# Nanobody variants against the biotin carboxyl carrier protein

The nanobody covered a surface of strands and loops on the biotin carboxyl carrier protein subunit of acetyl-CoA carboxylase, where hydrophobic side chains lay beside a run of acidic ones. All structures and binding effects were predicted by computation, and none was measured experimentally.

Target sequence: MTEIKASITGNVWKILVTVGQEVEEDDEVVILESMKMEIPIESPDDGTVAEIRISEGDAVKQGAVLVVLND

Starting nanobody: QVQLQESGGGLVQAGGSLRLSCTTSGFTSSIKIMSWFRQAPGEEREFVGAIFLGVGVTYYADSVKGRFTISRDNAKNTFYLQMNSLKTEDTAVYYCAALKRNKLSSTYGDYWGQGTQVTVSS

Here is the predicted structure of the unmutated complex.
Amino acid sequence: MTEIKASITGNVWKILVTVGQEVEEDDEVVILESMKMEIPIESPDDGTVAEIRISEGDAVKQGAVLVVLND
Amino acid sequence: QVQLQESGGGLVQAGGSLRLSCTTSGFTSSIKIMSWFRQAPGEEREFVGAIFLGVGVTYYADSVKGRFTISRDNAKNTFYLQMNSLKTEDTAVYYCAALKRNKLSSTYGDYWGQGTQVTVSS
């Protein structure tokens, strides 16, 4: 299992994947907004999306788990 | 193995509307993003917009935001570009492109259609 974590504190602006979707390393999975900047969150590894722990509009802190992969 | 075919181009008066279609065939399950690009004579190819296929999230270039809309017909593997409030500057050959990765690119596509001409007259 691979946990994809927020690289910064911010708000969830867009979720770019759905449960069951296959992703590869560096694919974009979430976009966070911080101080009017869009910050893409990329997958650190290949895998299949097992769980999405966030919704659009959520506030998240750096290190929060956003998406979980089955690898 | 993925093939893309655009249709729906033509001549339209400024202020008018036109809807382009992109039909996909082949091994389309590997496609994560569909994009639209355009190229006017003597210009570099310009990103217009894209849709992330898994979730339906759309992105648009600033020059078309609010005027163009990308949508999908899941039943027919068809993607649309609805173009409203057309300007003479929108005159170009429009291409659809597909990406195998879930990572947006404003310049690149893994597969390309042949293009459809859109001409906006004043």
């Amino acid at each position: 299992m691979t946990e994809i974590k927020a690289s910064i504190t911010g708000n969830v602006w867009k979720i770019l994947v759905t449960v069951g979707q296959e992703v590869e390393e560096d694919d974009e999975v979430v976009i966070l907004e911080s101080m009017k900047m869009e910050i893409p969150i990329e997958s650190p590894d290949d895998g299949t999306v097992a769980e999405i722990r966030i919704s659009e509009g959520d506030a998240v802190k750096q290190g929060a788990v956003l998406v979980v992969l089955n690898d | 193995q993925v093939q893309l075919q655009e249709s729906g181009g033509g001549l339209v008066q400024a202020g008018g509307s036109l809807r382009l279609s992109c039909t996909t065939s082949g091994f389309t399950s590997s496609i994560k993003i569909m994009s639209w690009f355009r190229q006017a004579p003597g210009e570099e190819r310009e990103f217009v917009g894209a849709i992330f296929l898994g979730v339906g999230v759309t992105y648009y270039a600033d020059s078309v935001k609010g005027r163009f809309t990308i949508s999908r017909d899941n039943a027919k593997n068809t993607f649309y570009l609805q173009m409203n409030s057309l300007k003479t500057e929108d005159t170009a050959v429009y291409y659809c492109a597909a990406l195998k990765r879930n990572k947006l690119s404003s310049t690149y596509g893994d597969y390309w259609g042949q293009g459809t001409q859109v001409t906006v007259s004043s």

The binder's CDR2 loop covered the target's hydrophobic patch around L16 and I31, while CDR3 faced its acidic E24–E28 loop and E42. Each mutant was built on, and compared with, the best design so far, called the parent.

## F52V

Binder F52, in CDR2, rested against target L16. Replacing it with valine was predicted to weaken binding. V52 only grazed L16, probably because it lacked the ring's reach, and a new backbone hydrogen bond from binder T58 to target K14 did not compensate.

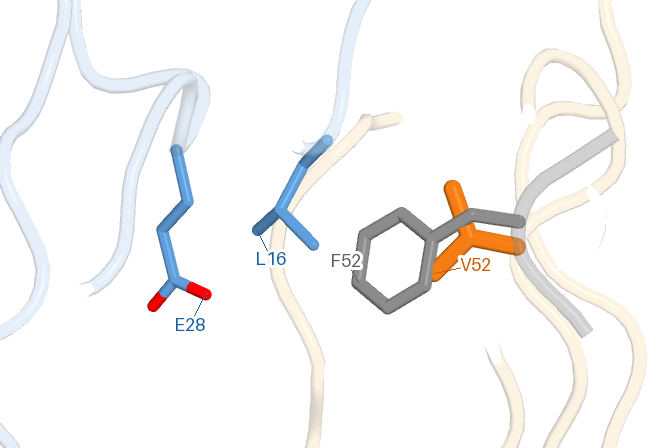
F52V beside target L16 and E28, with the old side chain gray, the new one orange and target residues blue. The close-ups each come from a single predicted structure, whose polar contacts are dashed; the text follows the consensus of the predictions, so the two can differ.

## R101I+N102Q

In CDR3, R101 formed salt bridges with target E24 and D27, while N102 hydrogen-bonded to the target backbone at L16 and E28. Predicted affinity was far lower for this mutant, which had no reliable bound structure. Lost charge or a longer, misplaced amide could each have been responsible.

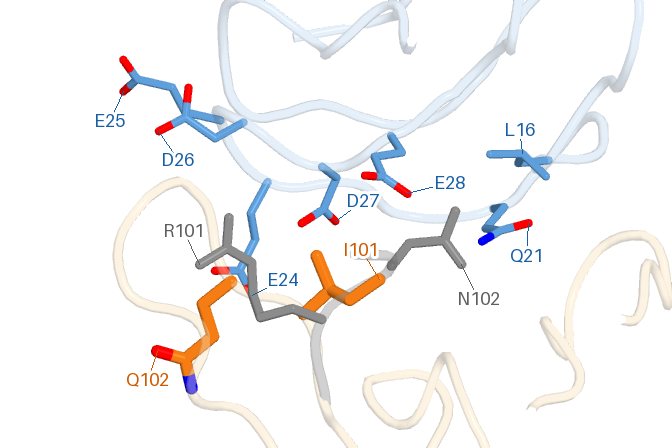
R101I+N102Q overlaid on the parent's pose, near target L16 and the E24–E28 loop.

## V55F+T58Y

In CDR2, V55 lay against target L16, V17 and T18, and T58 brushed target K14. Predicted binding was greatly reduced. The mutant could not be placed with confidence; the aromatic rings may have crowded the interface, but their effects were not separable.

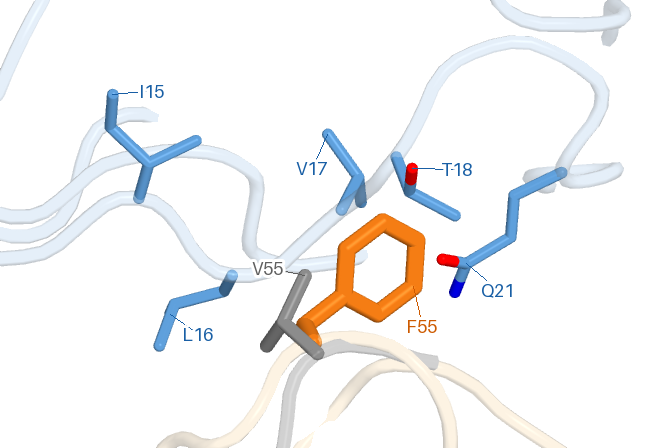
V55F superimposed on the parent's pose, beside target L16, V17 and T18.

## G54S+R101Y

Binder G54 made glancing contact with target T18 and Q21, while binder R101 paired with the acidic loop. Together the replacements were predicted to weaken binding severely, and no dependable pose emerged. Neutral tyrosine could not have kept the salt bridges, though the serine may also have contributed.

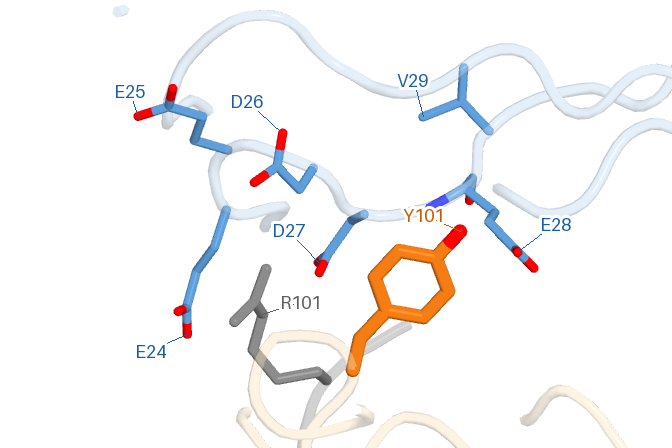
R101Y laid onto the parent's pose, near target E24, E25 and D27.

## V57A

V57 of CDR2 sat against target K14 and L16. Predicted affinity was higher with alanine, and this mutant became the parent.

A57 only skimmed target I15 and L16, but the backbone of binder T58 gained a hydrogen bond to K14. Binder V55 lost contact with target T18, and binder N102 lost its backbone hydrogen bond to target D27. Trimming the valine may have let the neighboring backbone settle more favorably.

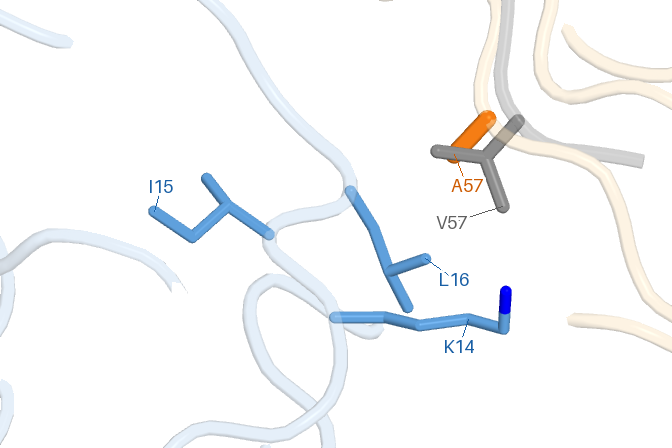
V57A beside target K14, I15 and L16.

## V55T+K103R

Binder V55 contacted target L16 and V17; K103, in CDR3, lay along target E28 and formed a salt bridge with E42. Predicted binding was sharply reduced, and the pose was uncertain. Since arginine retained the charge, a hydroxyl on the hydrophobic patch seemed the likelier cause, although V55T was not tested alone.

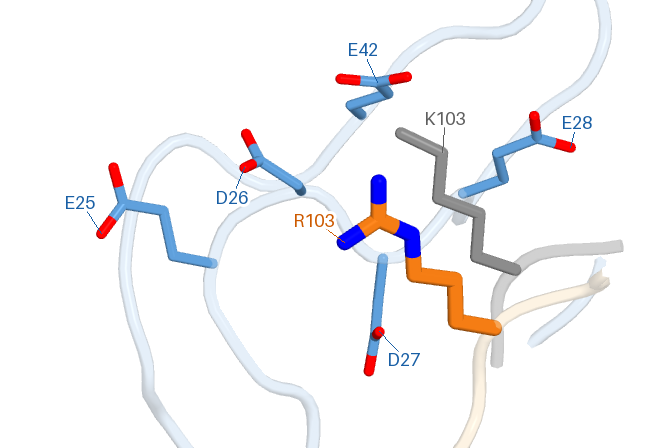
K103R near target D26, E28 and E42.

## V55W

Tryptophan replaced the binder valine that touched target L16 and V17. Predicted affinity was much lower, with no reliable placement on the target. Like the earlier mutant containing V55F, this suggested too little room for an aromatic ring.

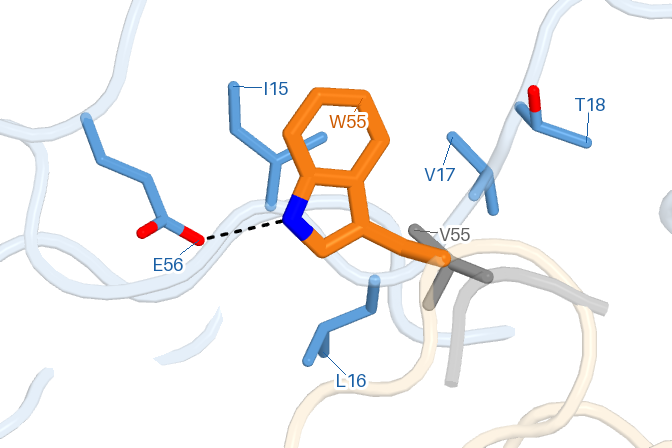
V55W near target L16, V17, T18 and E56.

## F52P+R101H

Binder F52 covered target L16, and binder R101 bridged target E24 and D27. The pair of replacements was predicted to weaken binding greatly. No trustworthy complex resulted, and either change was a plausible cause: proline removes the aromatic surface and constrains the backbone, while histidine is shorter than arginine and mostly uncharged.

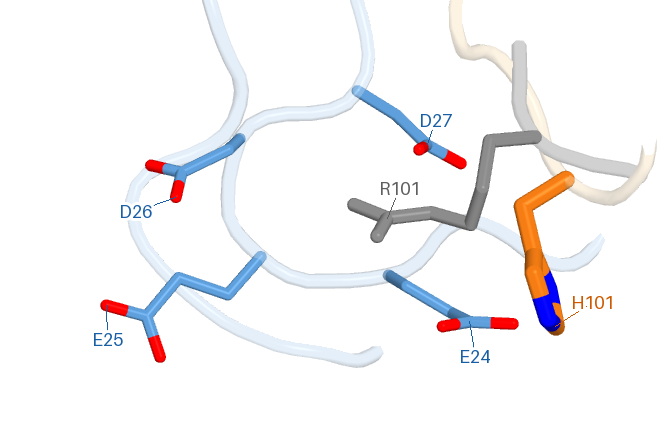
R101H overlaid on the parent's pose, facing target E24 through D27.

## L53A+S106K

Neither L53 in CDR2 nor S106 in CDR3 touched the target consistently. Predicted binding was improved, and both replacements were carried forward. The new residues made no lasting contact either, so contacts did not explain the gain. Added positive charge facing an acidic target, or altered loop preferences, may have helped.

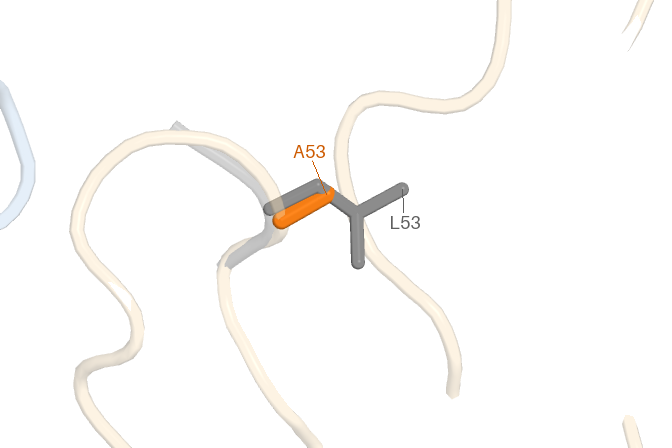
L53A, with no target residue close enough to be drawn.

## T58S+Y59F

In CDR2, the T58 backbone hydrogen-bonded to target K14, while Y59 lay against target W13, I31 and E38 and hydrogen-bonded to E38. Predicted binding was essentially unchanged, so the parent was retained.

S58 kept the backbone bond. F59 lost E38 but reached target K14 and L16, and binder V55 regained target T18. Extra packing may have offset the missing hydroxyl.

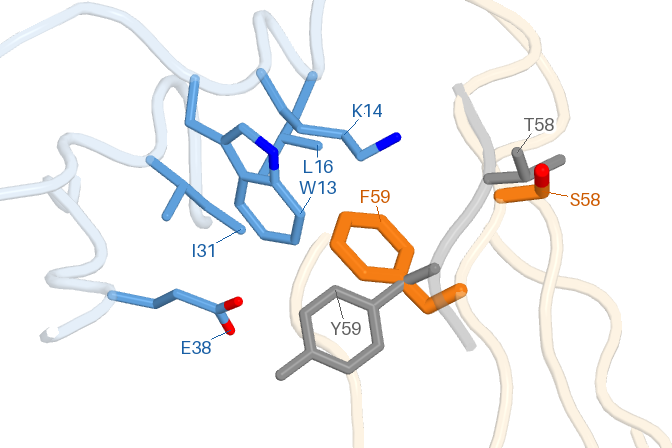
T58S+Y59F beside target W13, K14, L16, I31 and E38.

## N102Y

Binder N102 rested on target D27 and hydrogen-bonded to the backbone of L16 and E28. With tyrosine, predicted affinity was far lower and no convincing pose was found. The bulky ring probably could not reproduce the bonds of a compact amide.

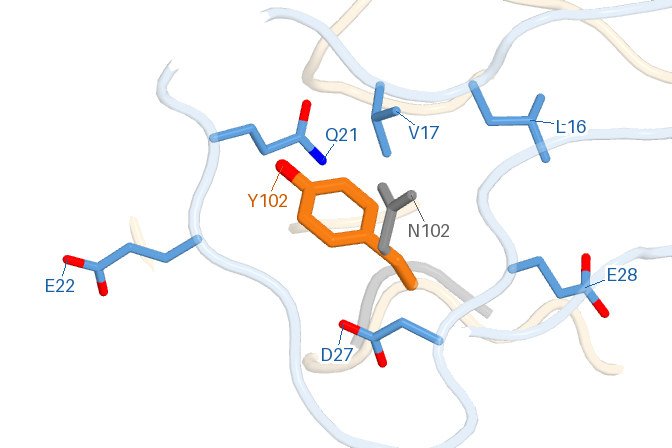
N102Y near target L16, Q21, D27 and E28.

## A57T+K103R

Binder A57 lightly touched target I15 and L16, and binder K103 engaged target E28 and E42. These replacements were predicted to strengthen binding, and the mutant became the parent.

T57 leaned on target K14 and hydrogen-bonded to the I15 backbone. R103 preserved the lysine's contacts and added a hydrogen bond to the target backbone at D26. Binder V55 and Y59 also gained contact with target T18 and K14, respectively. The new bonds to exposed backbone plausibly helped, but neither replacement could be credited alone. Arginine's acceptance here pointed further to threonine as the liability in V55T+K103R.

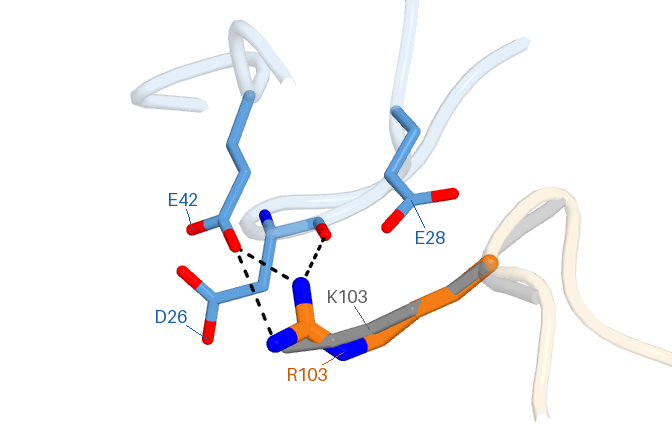
K103R beside target D26, E28 and E42.

## G54S

G54 of CDR2 sat just within reach of target T18 and Q21. Serine alone was predicted to weaken binding greatly.

S54 hydrogen-bonded to both residues, but binder V55 lost target T18, binder T57 lost its bond to target I15, and binder Y59 lost target W13. Accommodating a side chain may have shifted the loop, costing more than the new bonds returned.

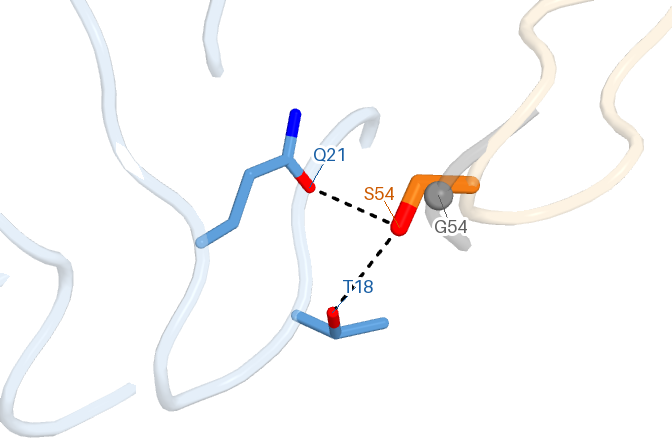
G54S next to target T18 and Q21.

## R103S+L104V

In CDR3, R103 engaged target D26, E28 and E42, and the L104 backbone hydrogen-bonded to E28. Predicted binding was heavily reduced, leaving the complex poorly defined. Loss of the E42 salt bridge was a likely cause, though a branched valine could also have disturbed the backbone.

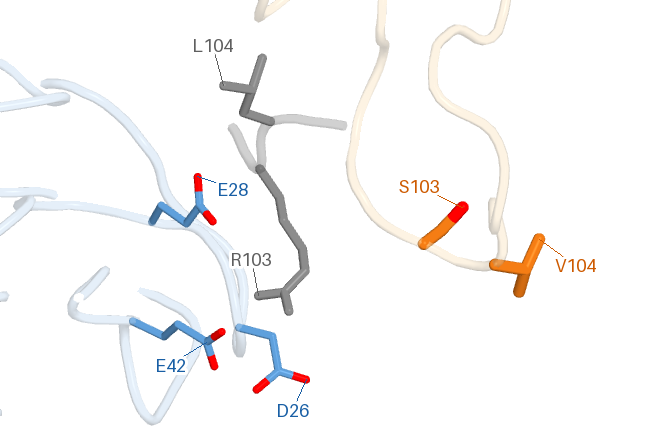
R103S+L104V superimposed on the parent's pose, near target D26, E28 and E42.

## N102M

In this parent, binder N102 hydrogen-bonded to target Q21 as well as to the L16 and E28 backbone. Predicted affinity was much lower with methionine.

M102 lay against L16 and D27 and kept the backbone-to-backbone bond with E28, but the side-chain hydrogen bonds disappeared, as did contact between binder V55 and target T18. Nonpolar packing apparently could not substitute for the amide.

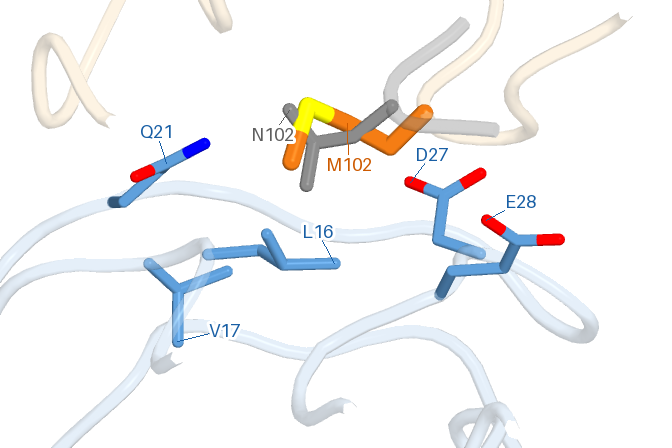
N102M among target L16, Q21, D27 and E28.

## F52Y+Y59N

Binder F52 contacted target L16, and binder Y59 spread across target W13, K14, I31 and E38. Predicted binding was reduced, and the parent stayed.

Y52 kept L16 and added a hydrogen bond to target E28, whereas N59 merely brushed K14. Losing the broad aromatic contact probably outweighed the added bond, although F52Y was not assessed alone.

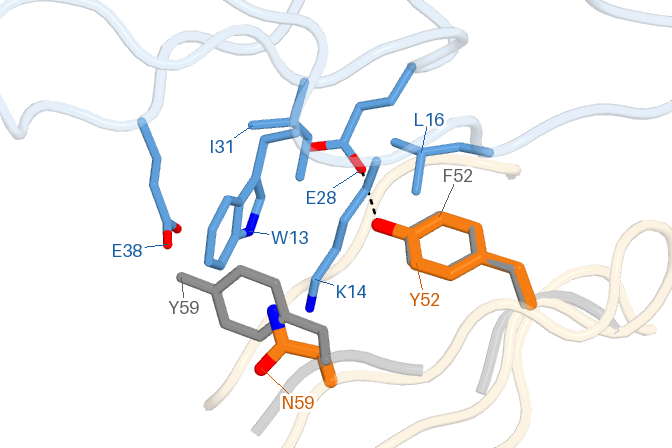
F52Y+Y59N beside target W13, K14, L16, E28, I31 and E38.

## L53A+V57T+K103R+S106K

The best design overall came from the A57T+K103R step and also carried L53A+S106K. Its predicted affinity was far higher than that of the starting nanobody, and its interface was modelled with confidence.

Final nanobody: QVQLQESGGGLVQAGGSLRLSCTTSGFTSSIKIMSWFRQAPGEEREFVGAIFAGVGTTYYADSVKGRFTISRDNAKNTFYLQMNSLKTEDTAVYYCAALKRNRLSKTYGDYWGQGTQVTVSS

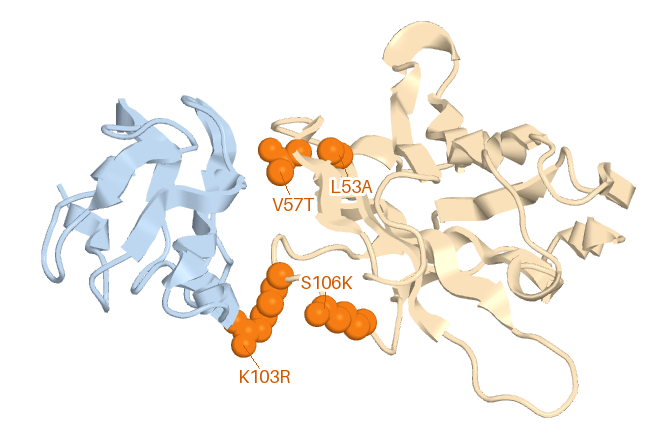
The final complex, with the target pale blue, the binder pale orange and side chains that differ from the start as orange spheres.

In CDR2, the predictions favored aromatic rings at binder position 52, over target L16, and position 59, over target W13 and I31. Between them they favored glycine at 54 and a compact, nonpolar valine at 55. At 57, alanine was preferred to valine, and threonine, which reached the target's I15 backbone, did better still when paired with R103. Position 58 bonded to target K14 through its backbone.

In CDR3, the predictions favored arginine at 101 for target E24 and D27, asparagine at 102 for the target backbone, and a long, positive side chain at 103 for target E28 and E42. Binder A53 and K106 were favored as a pair despite lacking stable contacts.

The predictions disfavored mutants that removed the aromatic rings, added a side chain at 54, put bulk or polarity at 55, replaced N102, or gave up positive charge at 101 or 103, though several of these changes were seen only in combination.